The target is a response regulator receiver domain-containing protein from Alphaproteobacteria, and the sequence used here may cover just one domain of it.

Target sequence: MTQSILVAEDEMIVAYDLRDTVEEAGYRVEGPHAGISAAMFAFQKERPDLAILDVQLNDGMVFEFAAKLAEQGVPIIFHSGLHTHEEIAERFPGARTLEKPCPPAEMLDAVNDVLARAA

Starting minibinder, 90 residues: MSEKEKLRKSKIMLKAVKLLAKKIPGNVLVAYIIENGTNEEKEFVYENLSKEEKRKIREGFSTRPSKEEKERYKKLIKEMEKEVEKEVLQ

The predicted pose of the binder on its target:
């Protein structure tokens, strides 16, 4: 069973790099989604096994969406600029956070670690 | 902004990225693209890059450029931007 990873990122070259990184590792990508609305619609149709989220998307801040994912037990990796890391730690203590842009090897280590813990 | 002005800005960015791809490291090029232009302009750029230019961008994600690396190329980047703007405006 191929695990699915929802990707929400509005910086398109970062989003394409994330998709390529995740797909090359054998995961299915849901997205990339540039906005919360599209990501929410996808989530409502199918619960992903993991979500990689930027904090700022084209239609707002991701935190309310992230809270909904967390309520459903979906593990979250925040992939954001350093200026948002303090706010992430406050709202989602213990969440995995990676500096954008994240090298592929570092992202895959985080994905594999998070998915292994959820299993 | 008019559709003609949006296209003009996208063409300027495309030419700048193509020239810079020949002269700066991939990680600095990635930072330039992230820090410049709208998502619409960046999408236009990416769709019009060659396979080799896209590969350089992909490889550029392997390391984050330091502040010192970005500063090293800052003058060259500004010179290339000015040259491209003059070409497109003509």

The site on the target combines a helical stretch with neighboring loops. The helix offers the nonpolar Met12, Ile13 and Val14 and the aromatic Tyr16 beside the acidic Asp17, Asp20 and Glu24. Glu11 lies just before it, and Pro101, Cys102, Pro103 and Pro104 form a nearby patch. All structures and outcomes in this ranked series of variants come from computation, and none has been measured in the laboratory. Every swap is in the binder, and the starting design is the current lead at the outset.

## Variant 1: positions 34 and 43

The swaps are Ile34 to Tyr in helix 2 and Glu43 to Trp in helix 3. Ile34 rests against the target's Glu11, Ile13, Val14 and Pro101, and Glu43 against its Met12. Computed binding goes down sharply, and the binder cannot be placed reliably. Either ring may be too bulky, but their effects cannot be separated.

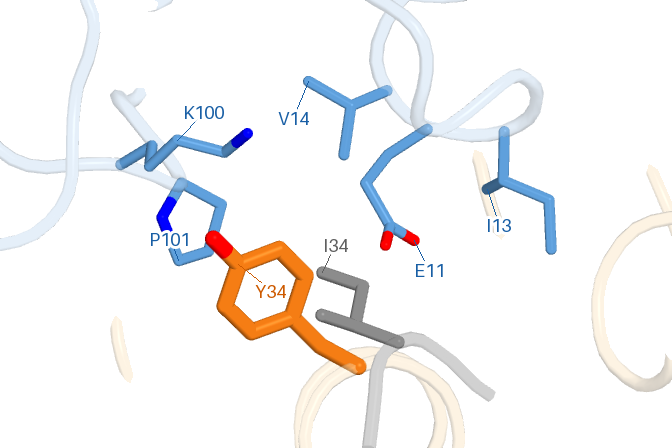
Ile34 to Tyr beside the target's Glu11, Ile13, Val14 and Pro101, with the old side chain gray, the new one orange and target residues blue. In every panel, a dashed line is a polar contact in that particular model; only those that persist from model to model count as bonds in the text.

## Variant 2: positions 46 and 61

Tyr46 to Lys in helix 3 comes with Phe61 to Leu in helix 4. The tyrosine lies on the target's Met12 and Tyr16, while the phenylalanine covers its Ile13, Val14, Asp17 and Pro101. This is a much poorer predicted binder, with no dependable bound structure. Losing both rings and putting a charge beside Met12 may disrupt nonpolar packing, though neither swap can be blamed individually.

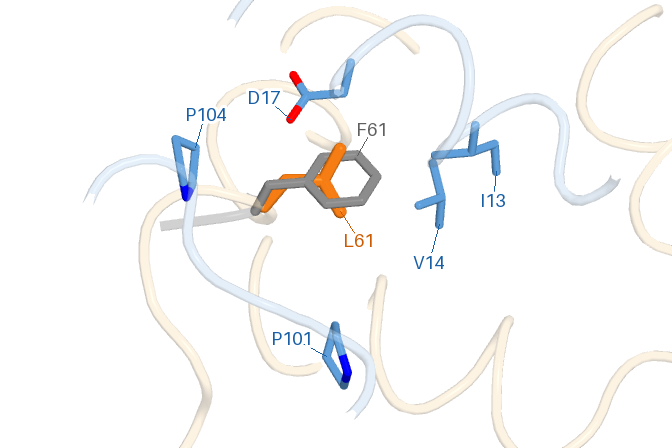
Phe61 to Leu among the target's Ile13, Val14, Asp17, Pro101 and Pro104.

## Variant 3: position 64

Arg64 to Tyr changes a binder loop. The arginine forms salt bridges with the target's Glu99 and Glu106 and hydrogen bonds to its backbone at Glu99 and Pro101. Computed binding falls steeply. The new contacts are uncertain, but a neutral tyrosine cannot form salt bridges, which probably contributes to the loss.

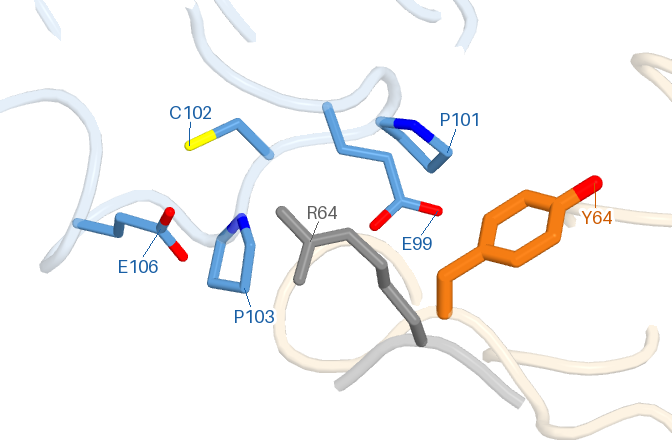
Arg64 to Tyr, overlaid on the earlier design's pose, near the target's Glu99, Pro101 and Glu106.

## Variant 4: position 61

Phe61 to Tyr adds a hydroxyl to the ring that meets the target's Ile13, Val14, Asp17 and Pro101. The result is a poorer predicted binder whose placement is unclear. Burying a polar group on this largely nonpolar surface may carry a cost.

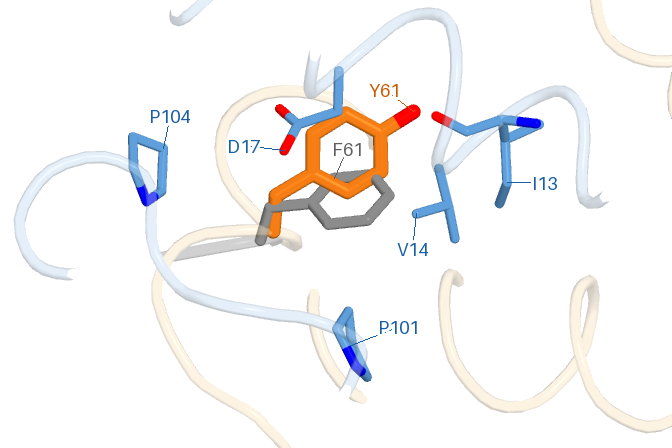
Phe61 to Tyr, overlaid on the earlier design's pose, with the target's Ile13, Val14, Asp17 and Pro101.

## Variant 5: positions 39 and 64

Asn39 to Ser is paired with Arg64 to Phe. Asn39, in helix 3, hydrogen bonds to the target's backbone at Asp10, and Arg64 pairs with its Glu99 and Glu106. Computed binding goes down, and no trustworthy arrangement emerges. Serine may be too short to keep the backbone bond, while phenylalanine offers none of arginine's polar interactions.

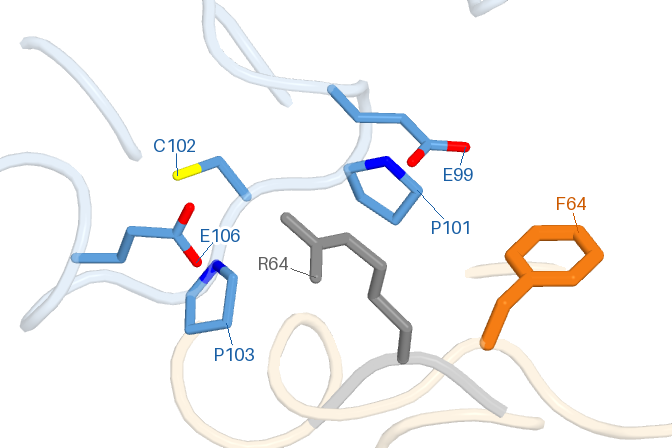
Arg64 to Phe near the target's Glu99, Pro101 and Glu106.

## Variant 6: position 62

Ser62 to Leu enlarges a helix 4 residue that only grazes the target's Pro103 and Pro104. The variant is a poorer predicted binder than the current lead. Its contacts cannot be read with confidence, but branched leucine may fit awkwardly against the prolines as the binder now sits.

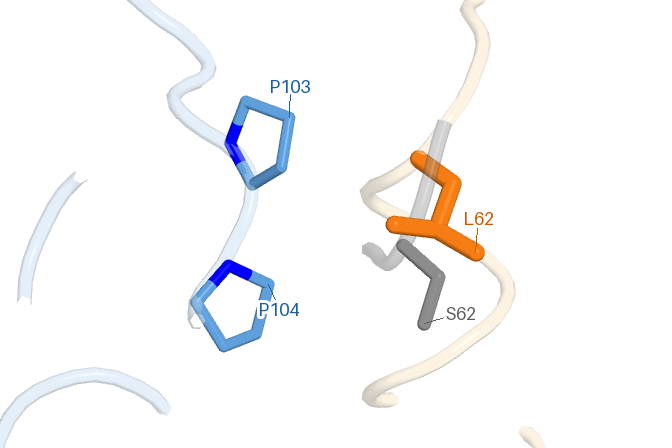
Ser62 to Leu beside the target's Pro103 and Pro104.

## Variant 7: positions 39 and 64

Asn39 to Lys and Arg64 to Tyr replace the side chains that bond to the target's backbone at Asp10 and at Glu99 and Pro101, respectively. A large drop in computed binding follows, leaving the bound geometry unresolved. The tyrosine swap alone has a large effect in variant 3, so little can be inferred about the lysine.

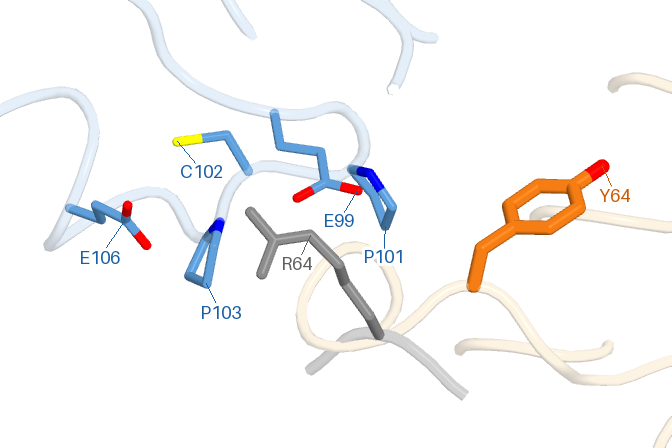
Arg64 to Tyr with the target's Glu99, Pro101 and Glu106.

## Variant 8: positions 58 and 62

Arg58 to Tyr and Ser62 to Val both fall in helix 4. Arg58 forms salt bridges with the target's Asp17 and Glu24, and Ser62 brushes its Pro103 and Pro104. Together the swaps give a far poorer predicted binder, without a reliable docking position. Lost charge pairing is a likely cause, although valine, which suits helices poorly, could add to it.

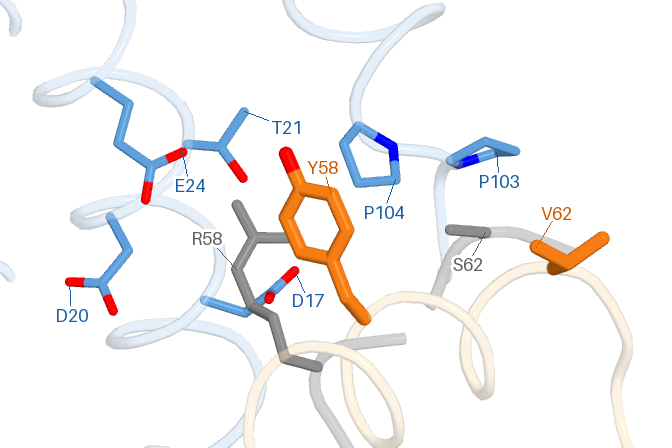
Arg58 to Tyr and Ser62 to Val near the target's Asp17, Glu24, Pro103 and Pro104.

## Variant 9: positions 42 and 58

Lys42 to Phe in helix 3 accompanies Arg58 to Ile. Lys42 lies along the target's Met12 and pairs with its Glu11, while Arg58 pairs with its Asp17 and Glu24. Computed binding goes down heavily, and the new interface is undetermined. Both swaps remove a positive charge, plausibly leaving the target's acids without partners.

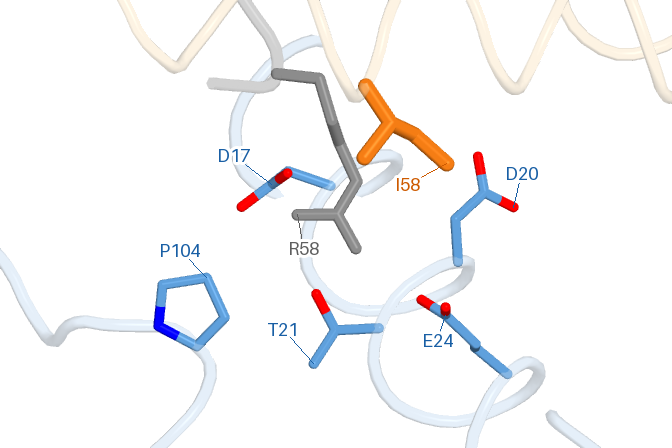
Arg58 to Ile facing the target's Asp17, Asp20, Thr21 and Glu24.

## Variant 10: positions 46 and 64

Here the swaps are Tyr46 to Ile and Arg64 to Glu. Tyr46 contacts the target's Met12 and Tyr16, and Arg64 bridges its Glu99 and Glu106. The variant is a much poorer predicted binder and settles into no clear position. The target's glutamates may repel the new acid, and isoleucine may lack the ring's reach.

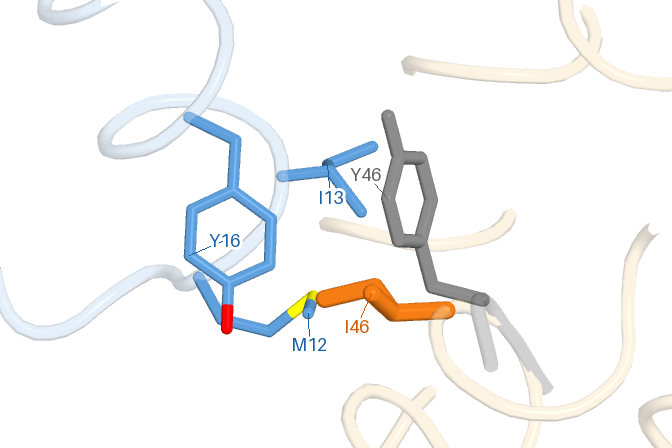
Tyr46 to Ile, overlaid on the earlier design's pose, beside the target's Met12, Ile13 and Tyr16.

## Variant 11: positions 39 and 64

Asn39 to Asp joins Arg64 to Tyr, altering the residues that hold the target's Asp10 backbone and its Glu99 region. Computed binding goes down, though less than with the tyrosine alone. Aspartate may offset some of that loss, but the modelled complex is too uncertain to show how. The starting design remains the current lead.

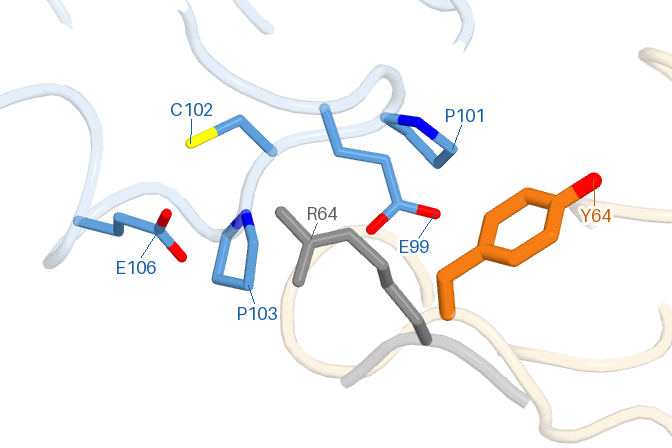
Arg64 to Tyr, overlaid on the earlier design's pose, alongside the target's Glu99, Pro101 and Glu106.

## Variant 12: positions 47 and 62

Glu47 to Arg in helix 3 is combined with Ser62 to Gly. Glu47 has no lasting contact with the target, and Ser62 only skims the target's Pro103 and Pro104. This is a better predicted binder, and it becomes the current lead.

Arg47 also finds no steady partner, and Gly62 just reaches the target's Lys100, but the binder shifts. Its Glu43 gains a salt bridge with the target's Arg19, and its Tyr46 meets and hydrogen bonds to the target's Asp17. In exchange, Lys42 stops packing against the target's Glu11, and Arg58 and Arg64 lose their salt bridges to its Glu24 and Glu99, respectively. Glycine may allow the shift, or the added positive charge may suit the acidic site; neither swap is isolated.

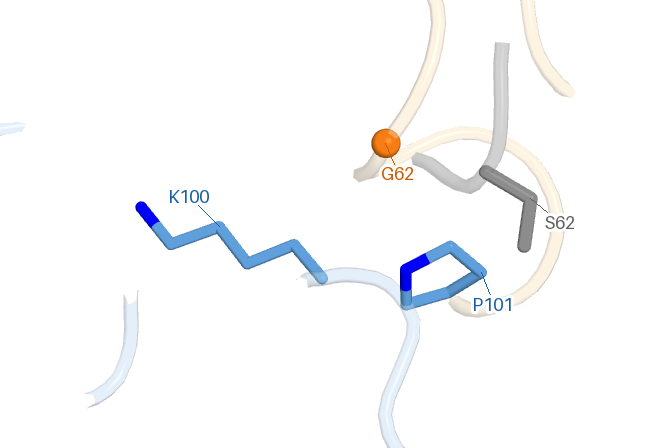
Ser62 to Gly, with the old binder overlaid on the new pose, near the target's Lys100 and Pro101.

## Variant 13: positions 61 and 84

Phe61 to Leu comes with Val84 to Gly in helix 5. Phe61 now touches the target's Ile13, Val14 and Asp17, whereas Val84 makes no consistent contact. Computed binding goes up, and both swaps are carried forward.

Leu61 touches only the target's Asp17, and Gly84 stays out of the interface. Lys42 gains packing with the target's Ile13, Arg58 hydrogen bonds to its Thr21, and Tyr46 leaves its Asp17 to bond with its Asp20. The bridge from Glu43 to the target's Arg19 disappears. The smaller leucine may let neighboring residues resettle, though Gly84 could contribute. Leucine also appears in variant 2, which suggests that the loss there reflects Lys46 or the earlier binding geometry.

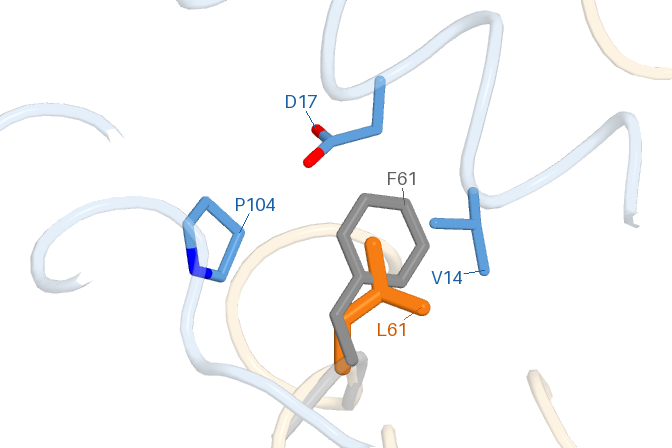
Phe61 to Leu, with the old binder overlaid on the new pose, by the target's Val14, Asp17 and Pro104.

## Variant 14: position 62

Gly62 to Met adds a side chain where the binder makes only glancing contact with the target's Pro101, Cys102 and Pro103. A better predicted binder results and takes over as the current lead. Met62 now nestles against that same patch, and this added nonpolar packing probably explains the gain. Flexible, unbranched methionine may fit where leucine does not, although variant 6 tests leucine before the binder shifts.

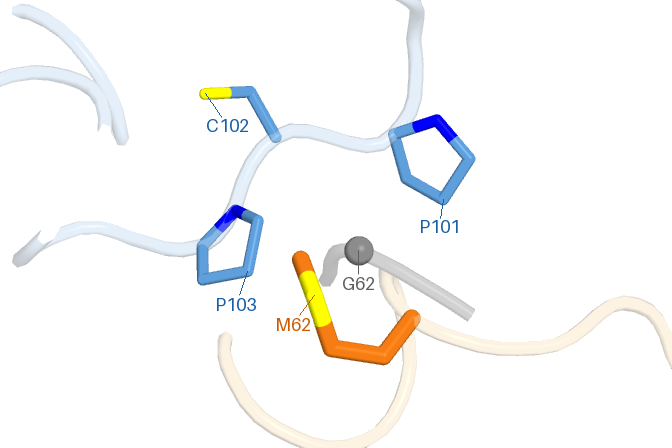
Gly62 to Met against the target's Pro101, Cys102 and Pro103.

## Variant 15: positions 34 and 42

The swaps are Ile34 to Ala and Lys42 to Ile. Ile34 leans on the target's Glu11, while Lys42 forms a salt bridge with that acid and touches the target's Ile13. Computed binding drops a long way, so neither is kept.

Ala34 has no steady contact, and Ile42 meets the target's Tyr16 instead. The binder's Lys54 gains a bridge to the target's Asp20, but Arg58 loses a regained bridge to its Glu24, and Met62 loses packing with its Cys102. Depriving Glu11 of both packing and a countercharge is a likely cause.

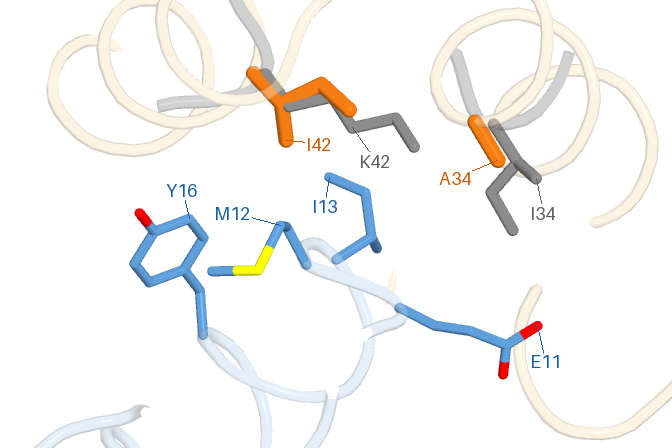
Lys42 to Ile and Ile34 to Ala around the target's Glu11, Met12, Ile13 and Tyr16.

## Variant 16: position 58

Arg58 to Val shortens a side chain that bridges the target's Asp17 and Glu24, hydrogen bonds to its Thr21 and rests on its Pro104. This is a far poorer predicted binder, and the current lead stands. No credible complex emerges, probably because valine lacks both the charge and the reach for those interactions.

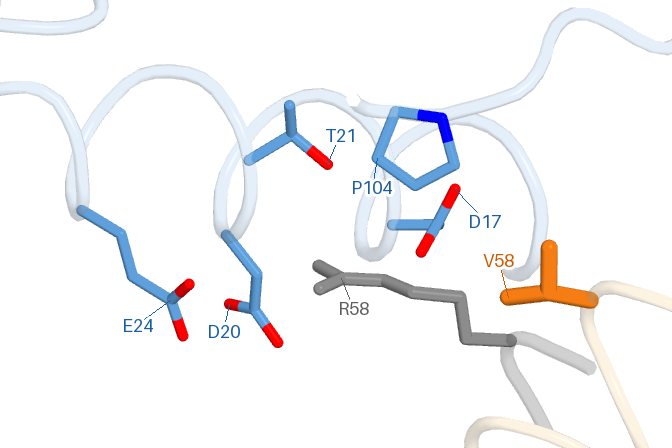
Arg58 to Val opposite the target's Asp17, Thr21, Glu24 and Pro104.

## The design and its interface

Variant 14 is the best overall, a far better predicted binder than the start, with a confidently modelled interface. It carries Glu47 to Arg, Phe61 to Leu, Ser62 to Met and Val84 to Gly.

Final sequence: MSEKEKLRKSKIMLKAVKLLAKKIPGNVLVAYIIENGTNEEKEFVYRNLSKEEKRKIREGLMTRPSKEEKERYKKLIKEMEKEGEKEVLQ

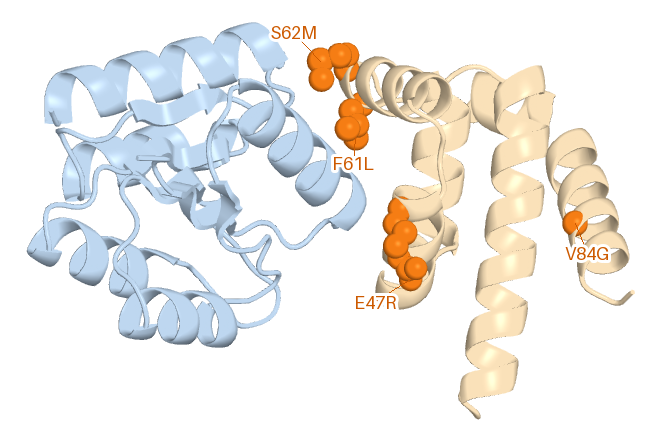
The whole final complex, with the target pale blue, the binder pale orange and side chains that differ from the start as orange spheres.

The predictions favor long, positive side chains facing the target's acids: binder Arg58 for Asp17 and Glu24 and, on less direct evidence, binder Lys42 for Glu11. They also favor nonpolar packing, with the binder's Ile33 on the target's Ile13, Ile34 on Glu11, Leu61 on Val14 and Asp17, and a flexible Met62 across Pro101 to Pro103. Binder Tyr46 supplies a ring for the target's Tyr16 and a hydrogen bond for its Asp20, while Asn39 and Glu43 cover its Met12 and Tyr16. The separate value of Arg47 and Gly84 is unknown.

The predictions disfavor uncharged replacements at binder position 58 and changing positions 34 and 42 together to alanine and isoleucine. In the starting geometry they also disfavor tyrosine at 61, leucine at 62 and every tested replacement of Arg64, although that arginine is not among the final interface contacts.